Engineer: The target is a NadR/Ttd14 AAA domain-containing protein, with this sequence: MKKKIVVFNGVHGAGKSTLAAALASQDERLVFYPEVGRKVREEVTYNALESGEAFDREVMKREMARDLLLMRSAHVPLVETWHMGNIGYVYARTPHLVDEFTEKLRQQLTYFEPVCIFIHIDWDVFRQRITEKIQPHQVEELIAFYQVIRNATFKLYDELGLPYHIIENQGSMAEGMVKVKECLAEHLD

The starting design is a 67-residue minibinder: DDEERREFLEPLLRLFIDFFNFDPDGPGLLELAESILSELESGGDPERAESMIDALFELFEEFVQDR

Backbone model:
Amino acid sequence: MKKKIVVFNGVHGAGKSTLAAALASQDERLVFYPEVGRKVREEVTYNALESGEAFDREVMKREMARDLLLMRSAHVPLVETWHMGNIGYVYARTPHLVDEFTEKLRQQLTYFEPVCIFIHIDWDVFRQRITEKIQPHQVEELIAFYQVIRNATFKLYDELGLPYHIIENQGSMAEGMVKVKECLAEHLD
Amino acid sequence: DDEERREFLEPLLRLFIDFFNFDPDGPGLLELAESILSELESGGDPERAESMIDALFELFEEFVQDR
């Protein structure tokens, strides 16, 4: 019997962390598990340009270890990014690791049944949400980077035969929450 | 119920074993996890198995904290 989990993916600024935290606060069946990669960056002072492979391997090790906690949980885990999202970043940063990391994901899929949700925003909305902190040419470089990750994530879902749901979060959080709740109602009952 | 408990505990132990086969720097709990799984599959007491798994997770969590 496989452990059901809900997996949120989406580009930075799509609101996936905010929606996930709010959902878990409103539904006692769910517990939110934030993105592992964000935690690694906060705990380890990496020079991100020195070793992309070491970072990606550390993220995979920590995700694998966390899967034991997900499996043991009495709740339905609501997981940000997870292995599929991590592999999206691997496609963009360290593509030579893709096959190895995908094989590990295939192994984990024998234990987990993910409800795959992609929180989508248009690039115009991304630009608005990234705001004044970033120079315009840096924004376009980020878009190109996230385009690779997004395309890789959907390609991975297709290759693995994983159904997924795209949820628009272009407007208010309340509108996004309604859409996500409707989607999850079909899979959590 | 003992049947429902087995259905939960066996996959958990298999994932535990897979993790220690994956991580060569792990805490070396593989033999213990395999022993618990073997006993459980042979009709062993699931409540006792769950208690031993609690101990495994205590050791595993210490390993994760020390990394």
């Amino acid at each position: 019997m496989k452990k059901k989990i809900v997996v949120f993916n989406g580009v930075h600024g799509a609101g996936k962390s905010t929606l996930a935290a709010a959902l878990a606060s409103q539904d006692e069946r769910l517990v939110f598990y934030p993105e592992v990669g964000r935690k690694v960056r906060e705990e380890v002072t990496y020079n991100a340009l020195e070793s992309g492979e070491a970072f990606d391997r550390e993220v995979m090790k920590r995700e694998m270890a966390r899967d034991l906690l997900l499996m043991r949980s009495a709740h339905v885990p609501l997981v940000e990014t997870w292995h599929m999202g991590n592999i999206g970043y691997v496609y963009a940063r360290t593509p030579h690791l893709v096959d190895e990391f995908t094989e590990k994901l295939r192994q984990q899929l024998t234990y987990f049944e993910p409800v795959c949700i992609f929180i989508h925003i248009d690039w115009d909305v991304f630009r608005q949400r990234i705001t004044e902190k970033i120079q315009p040419h840096q924004v376009e470089e980020l878009i190109a980077f996230y385009q690779v990750i997004r395309n890789a994530t959907f390609k991975l879902y297709d290759e693995l035969g994983l159904p997924y749901h795209i949820i628009e979060n272009q407007g208010s959080m309340a509108e996004g929450m309604v859409k996500v709740k409707e989607c999850l109602a079909e899979h959590l009952d | 119920d003992d049947e429902e408990r087995r259905e939960f505990l066996e996959p958990l132990l298999r994932l535990f074993i897979d993790f220690f086969n994956f991580d060569p720097d792990g805490p070396g709990l593989l033999e213990l996890a395999e022993s618990i799984l073997s006993e459980l599959e042979s009709g062993g007491d699931p409540e006792r198995a769950e208690s031993m798994i609690d101990a495994l997770f205590e050791l595993f969590e210490e390993f994760v904290q020390d990394r």

Analyst: All the structures and outcomes here are computed predictions rather than experimental measurements.

Engineer: What does P11F do in the binder's first helix?

Analyst: It ranks worse. P11 only grazes the target's M1, M71 and Y111, and with phenylalanine there the binder cannot be placed with confidence. The large ring may not fit at this edge of the interface.

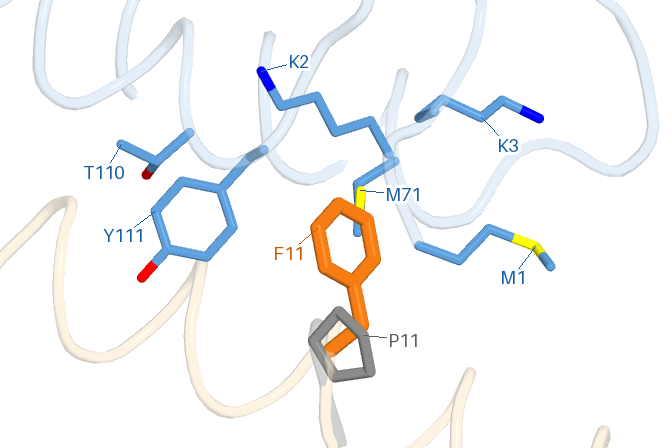
P11F overlaid on the parent's pose near target M1, M71 and Y111, with the old side chain gray, the new one orange and target residues blue. In every panel, a dashed line is a polar contact in that particular model; the text counts only contacts that most of the models share.

Engineer: How about D54W, in the third helix?

Analyst: That variant also ranks worse. D54 forms a salt bridge with target R72, and the tryptophan version has no reliable binding pose. Trading the negative charge for a bulky neutral ring probably removes a useful anchor.

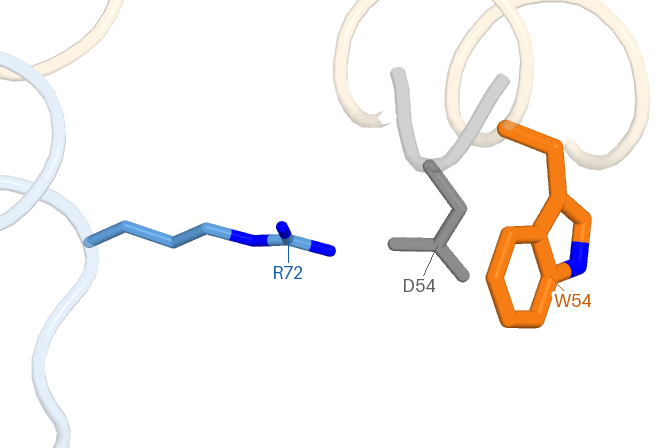
D54W overlaid on the parent's pose beside target R72.

Engineer: And F22I, at the end of the first helix?

Analyst: It ranks worse than the parent sequence. F22 rests against target M60, K61, M64 and K104, while the variant's placement is uncertain. Isoleucine is still hydrophobic, but its short, branched shape may cover those methionines and lysine stems less well than a flat ring.

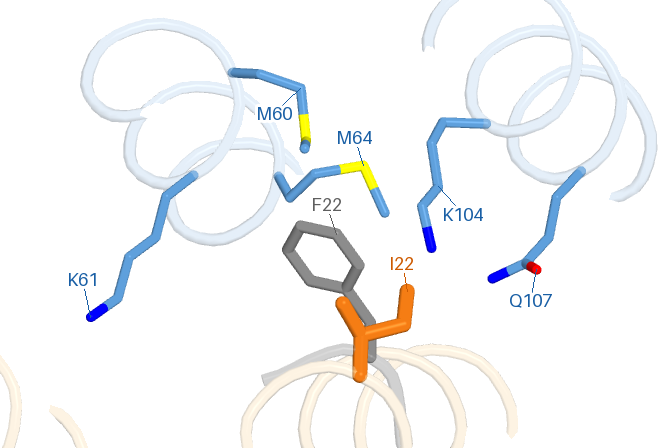
F22I among target M60, K61, M64 and K104.

Engineer: What happens with F19M, a turn earlier?

Analyst: The ranking gets worse. F19 lies on a nonpolar patch formed by target M64, A65 and L68, and no dependable pose emerges with methionine. The patch seems to prefer a rigid aromatic ring to a flexible chain.

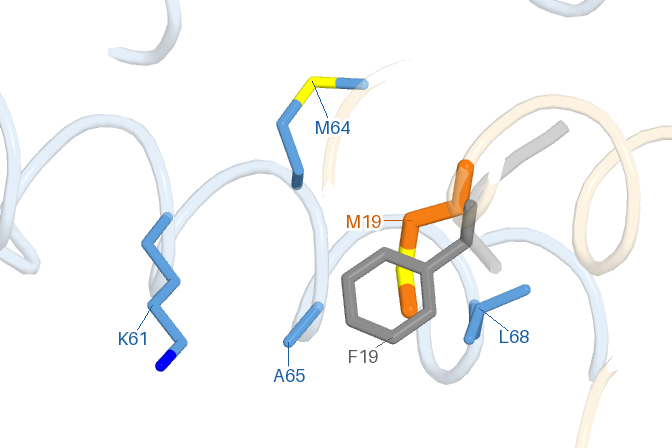
F19M beside target K61, M64, A65 and L68.

Engineer: What about L15E, in the middle of that helix?

Analyst: This substitution ranks worse. L15 nestles among target L68, M71, Y111 and F112, and glutamate leaves the binding arrangement unresolved. The likely cost is burying a charge among hydrophobic side chains.

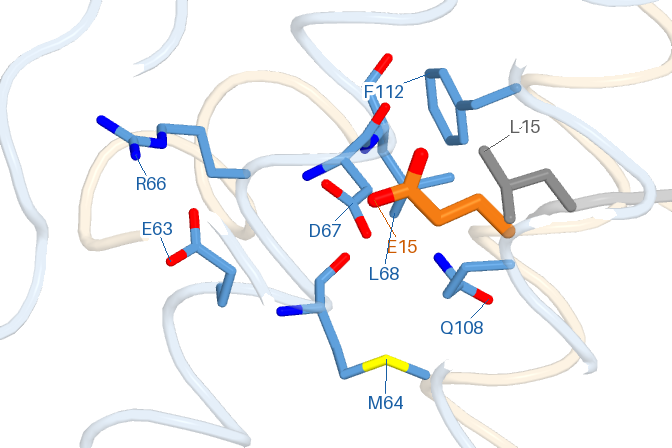
L15E overlaid on the parent's pose near target M64, D67, L68 and F112.

Engineer: How does F19Y fare?

Analyst: It ranks better and becomes the parent sequence. Y19 meets target M64, A65 and L68 just as phenylalanine does. Keeping the ring fits the preference suggested by F19M, but the unchanged contacts don't explain why adding a hydroxyl helps.

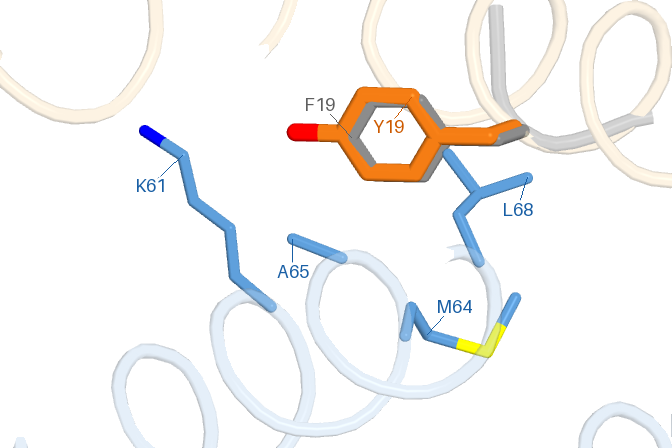
F19Y beside target K61, M64, A65 and L68.

Engineer: With Y19 in place, what does F8H do early in the first helix?

Analyst: It ranks about the same, so the parent sequence keeps F8. The phenylalanine leans on target R72, whereas the smaller, more polar histidine makes no lasting contact. That interaction appears to contribute little in this design.

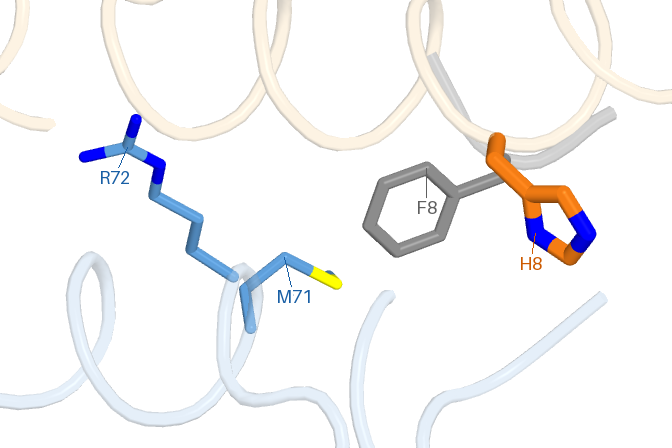
F8H near target M71 and R72.

Engineer: And F16N, further along the helix?

Analyst: That one ranks far worse. F16 sits against target L68, and the asparagine variant cannot be positioned reliably. A small polar amide is presumably poor cover for a leucine. The ring might also support the binder's own fold, though the target contacts cannot show that.

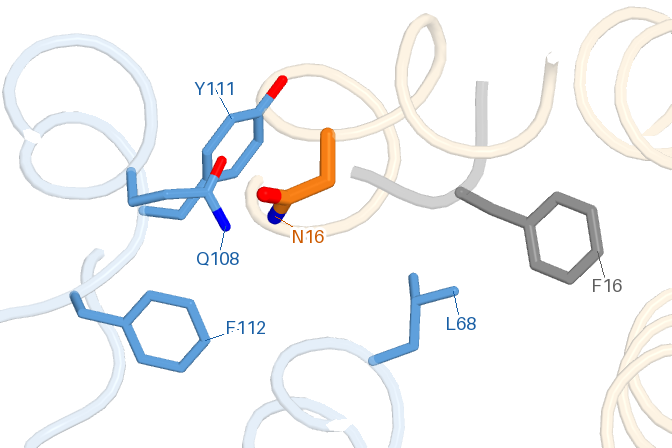
F16N overlaid on the parent's pose near target L68, Y111 and F112.

Engineer: What comes of E7V, near the binder's N-terminus?

Analyst: The ranking is essentially unchanged, and E7 stays. Glutamate just brushes target M1, while valine makes fuller contact with it. Extra hydrophobic contact at this fringe seems to bring little.

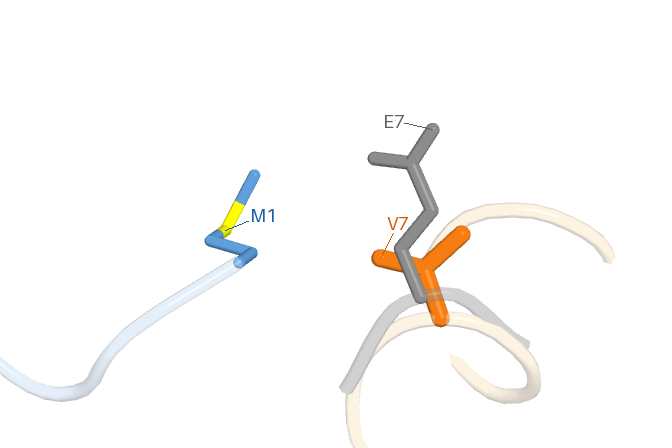
E7V beside target M1.

Engineer: How does D18N, also in the first helix, compare?

Analyst: It ranks better, and N18 joins Y19 in the parent sequence. D18 hydrogen-bonds to target Q107 and Y111 and lies against the Y111 ring, while N18 hydrogen-bonds to target Q108 instead. A neutral amide can both donate and accept hydrogen bonds, which may suit that glutamine.

Other contacts shift too. Binder P11 settles against target Y111, binder Y19 reaches target K61, and binder F22 reaches target F101. Meanwhile, binder R14 loses its backbone hydrogen bond to target Y111, and binder L15 and Y19 lose touch with target L68. The gain could come from this wider adjustment as much as from the new bond.

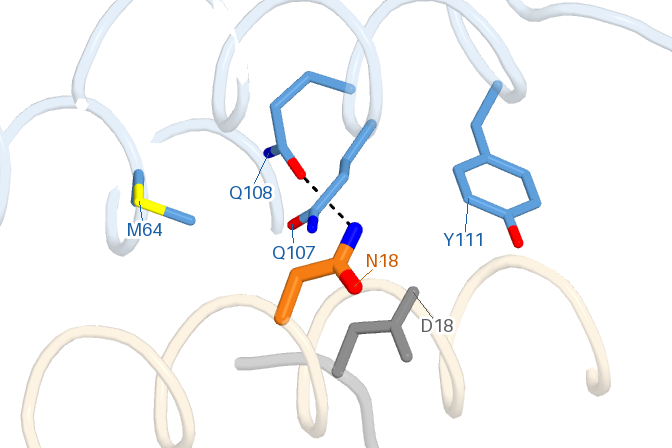
D18N near target Q107, Q108 and Y111.

Engineer: What does F22E do in that background?

Analyst: It ranks far worse. F22 is now surrounded by target M60, K61, M64, F101 and K104, and glutamate yields no trustworthy pose. The lysines might look like partners for an acid, but this result and F22I together suggest that the site favors a broad hydrophobic ring.

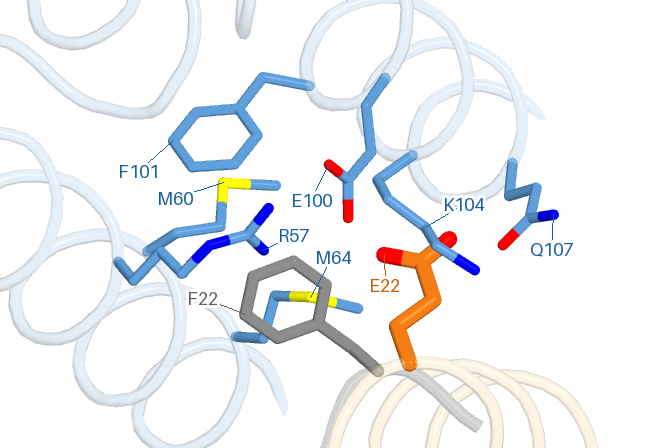
F22E overlaid on the parent's pose near target M60, M64, F101 and K104.

Engineer: What about P11A?

Analyst: Alanine ranks better and is carried forward. Both residues touch target Y111, so the contacts offer no explanation. Proline lacks the backbone NH that a helix uses for hydrogen bonding, and alanine plausibly steadies the helix. Phenylalanine restores that NH too, yet P11F ranks worse in the starting design, so small size probably matters as well.

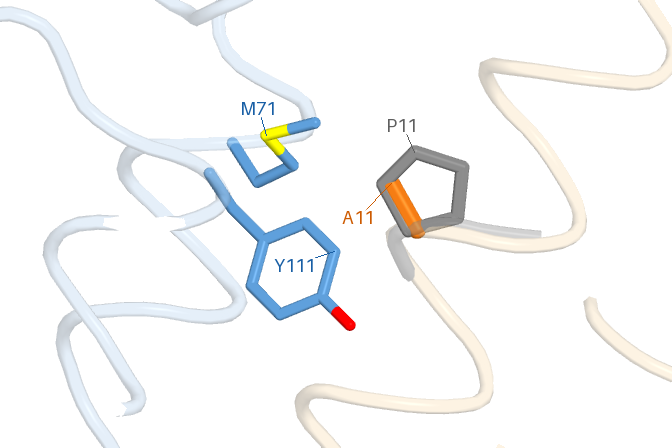
P11A beside target M71 and Y111.

Engineer: Over in the third helix, how does F57Y do?

Analyst: This variant ranks better, making it the new parent sequence. Y57 keeps the ring's contacts with target L68 and R72 and adds a hydrogen bond to the backbone of L68. The hydroxyl likely helps by adding a directional bond without sacrificing the packing.

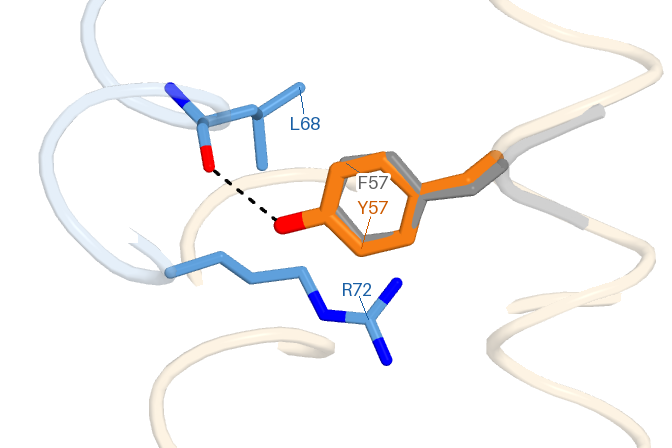
F57Y beside target L68 and R72.

Engineer: And N18L, back in the first helix?

Analyst: It ranks far worse, so N18 stays. The hydrogen bond to target Q108 disappears, and leucine lies against target Q107 and Y111. Binder Y19 swaps target K61 for L68, while binder F8 and L12 lose contact with target R72. Hydrophobic contact here seems a poor replacement for a polar bond that may set how the whole helix sits.

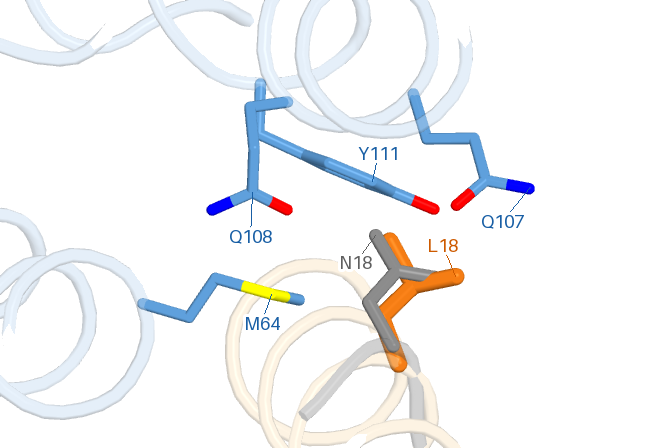
N18L near target Q107, Q108 and Y111.

Engineer: What does F8H do in the current parent sequence?

Analyst: Here it ranks worse. F8 now touches both M71 and R72 of the target, and histidine retains only M71. The same substitution is neutral in the earlier background, so the phenyl ring may matter more once the surrounding interface has changed.

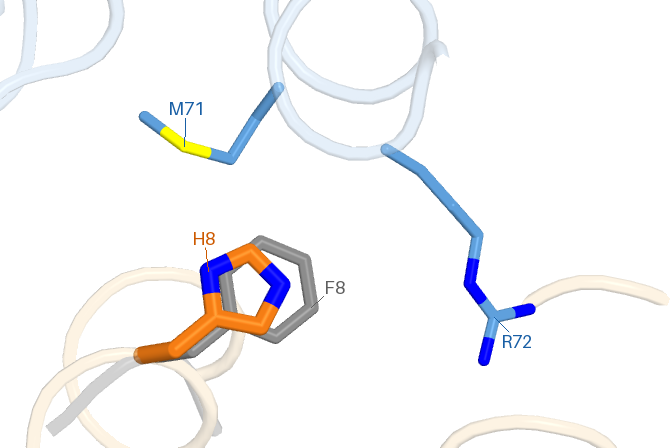
F8H beside target M71 and R72.

Engineer: How about I53V, in the third helix?

Analyst: Valine ranks worse. Neither residue makes a persistent contact with the target, so the interface doesn't account for the result. The shorter side chain might loosen the binder's internal packing, but that is a guess.

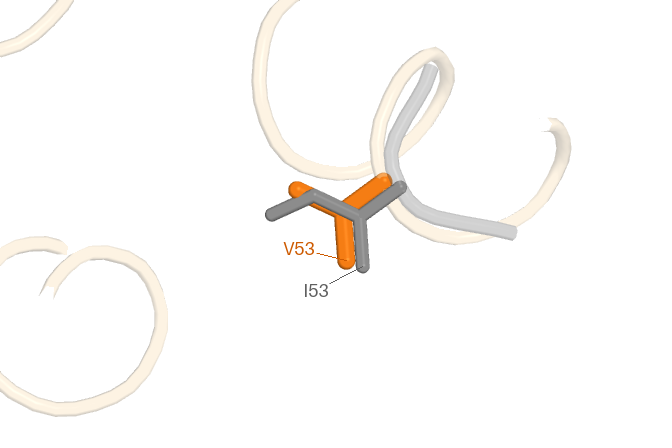
I53V in the binder, with no target residue near enough to be drawn.

Engineer: Which design comes out best overall?

Analyst: The one carrying P11A, D18N, F19Y and F57Y. It ranks far better than the starting design, and its interface is predicted with confidence. Its sequence is: DDEERREFLEALLRLFINYFNFDPDGPGLLELAESILSELESGGDPERAESMIDALYELFEEFVQDR

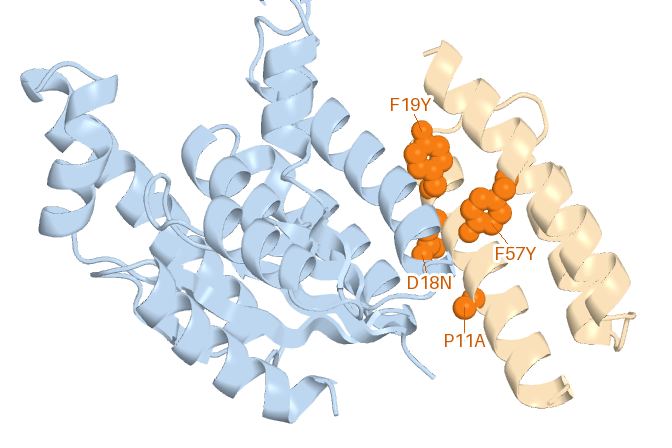
The final complex, with the target pale blue, the binder pale orange and the side chains that differ from the start shown as orange spheres.

Engineer: So what does this target want from a binder?

Analyst: The predictions favor a hydrophobic helical face covering the target from M60 to R72 and reaching across to F101, Y111 and F112. On the binder, that means an aromatic ring at 22, tyrosine at 19, and nonpolar side chains such as L15 and F16 in the middle. Binder F8 appears to help in the later background. Binder L12 and F60 also lie on this surface, though no variant tests them.

Around that core, the predictions favor specific polar partners: binder N18 for target Q108, binder D54 for target R72, and binder Y57 for the backbone of target L68. Binder position 11 does best with a small, helix-friendly alanine, and position 53 prefers isoleucine to valine.

The binder changes to avoid, by these predictions, are an acid at 15 or 22, a small polar residue at 16, loss of the ring at 19 or 22, a bulky ring at 11, and hydrophobic replacements for the polar anchors at 18 and 54.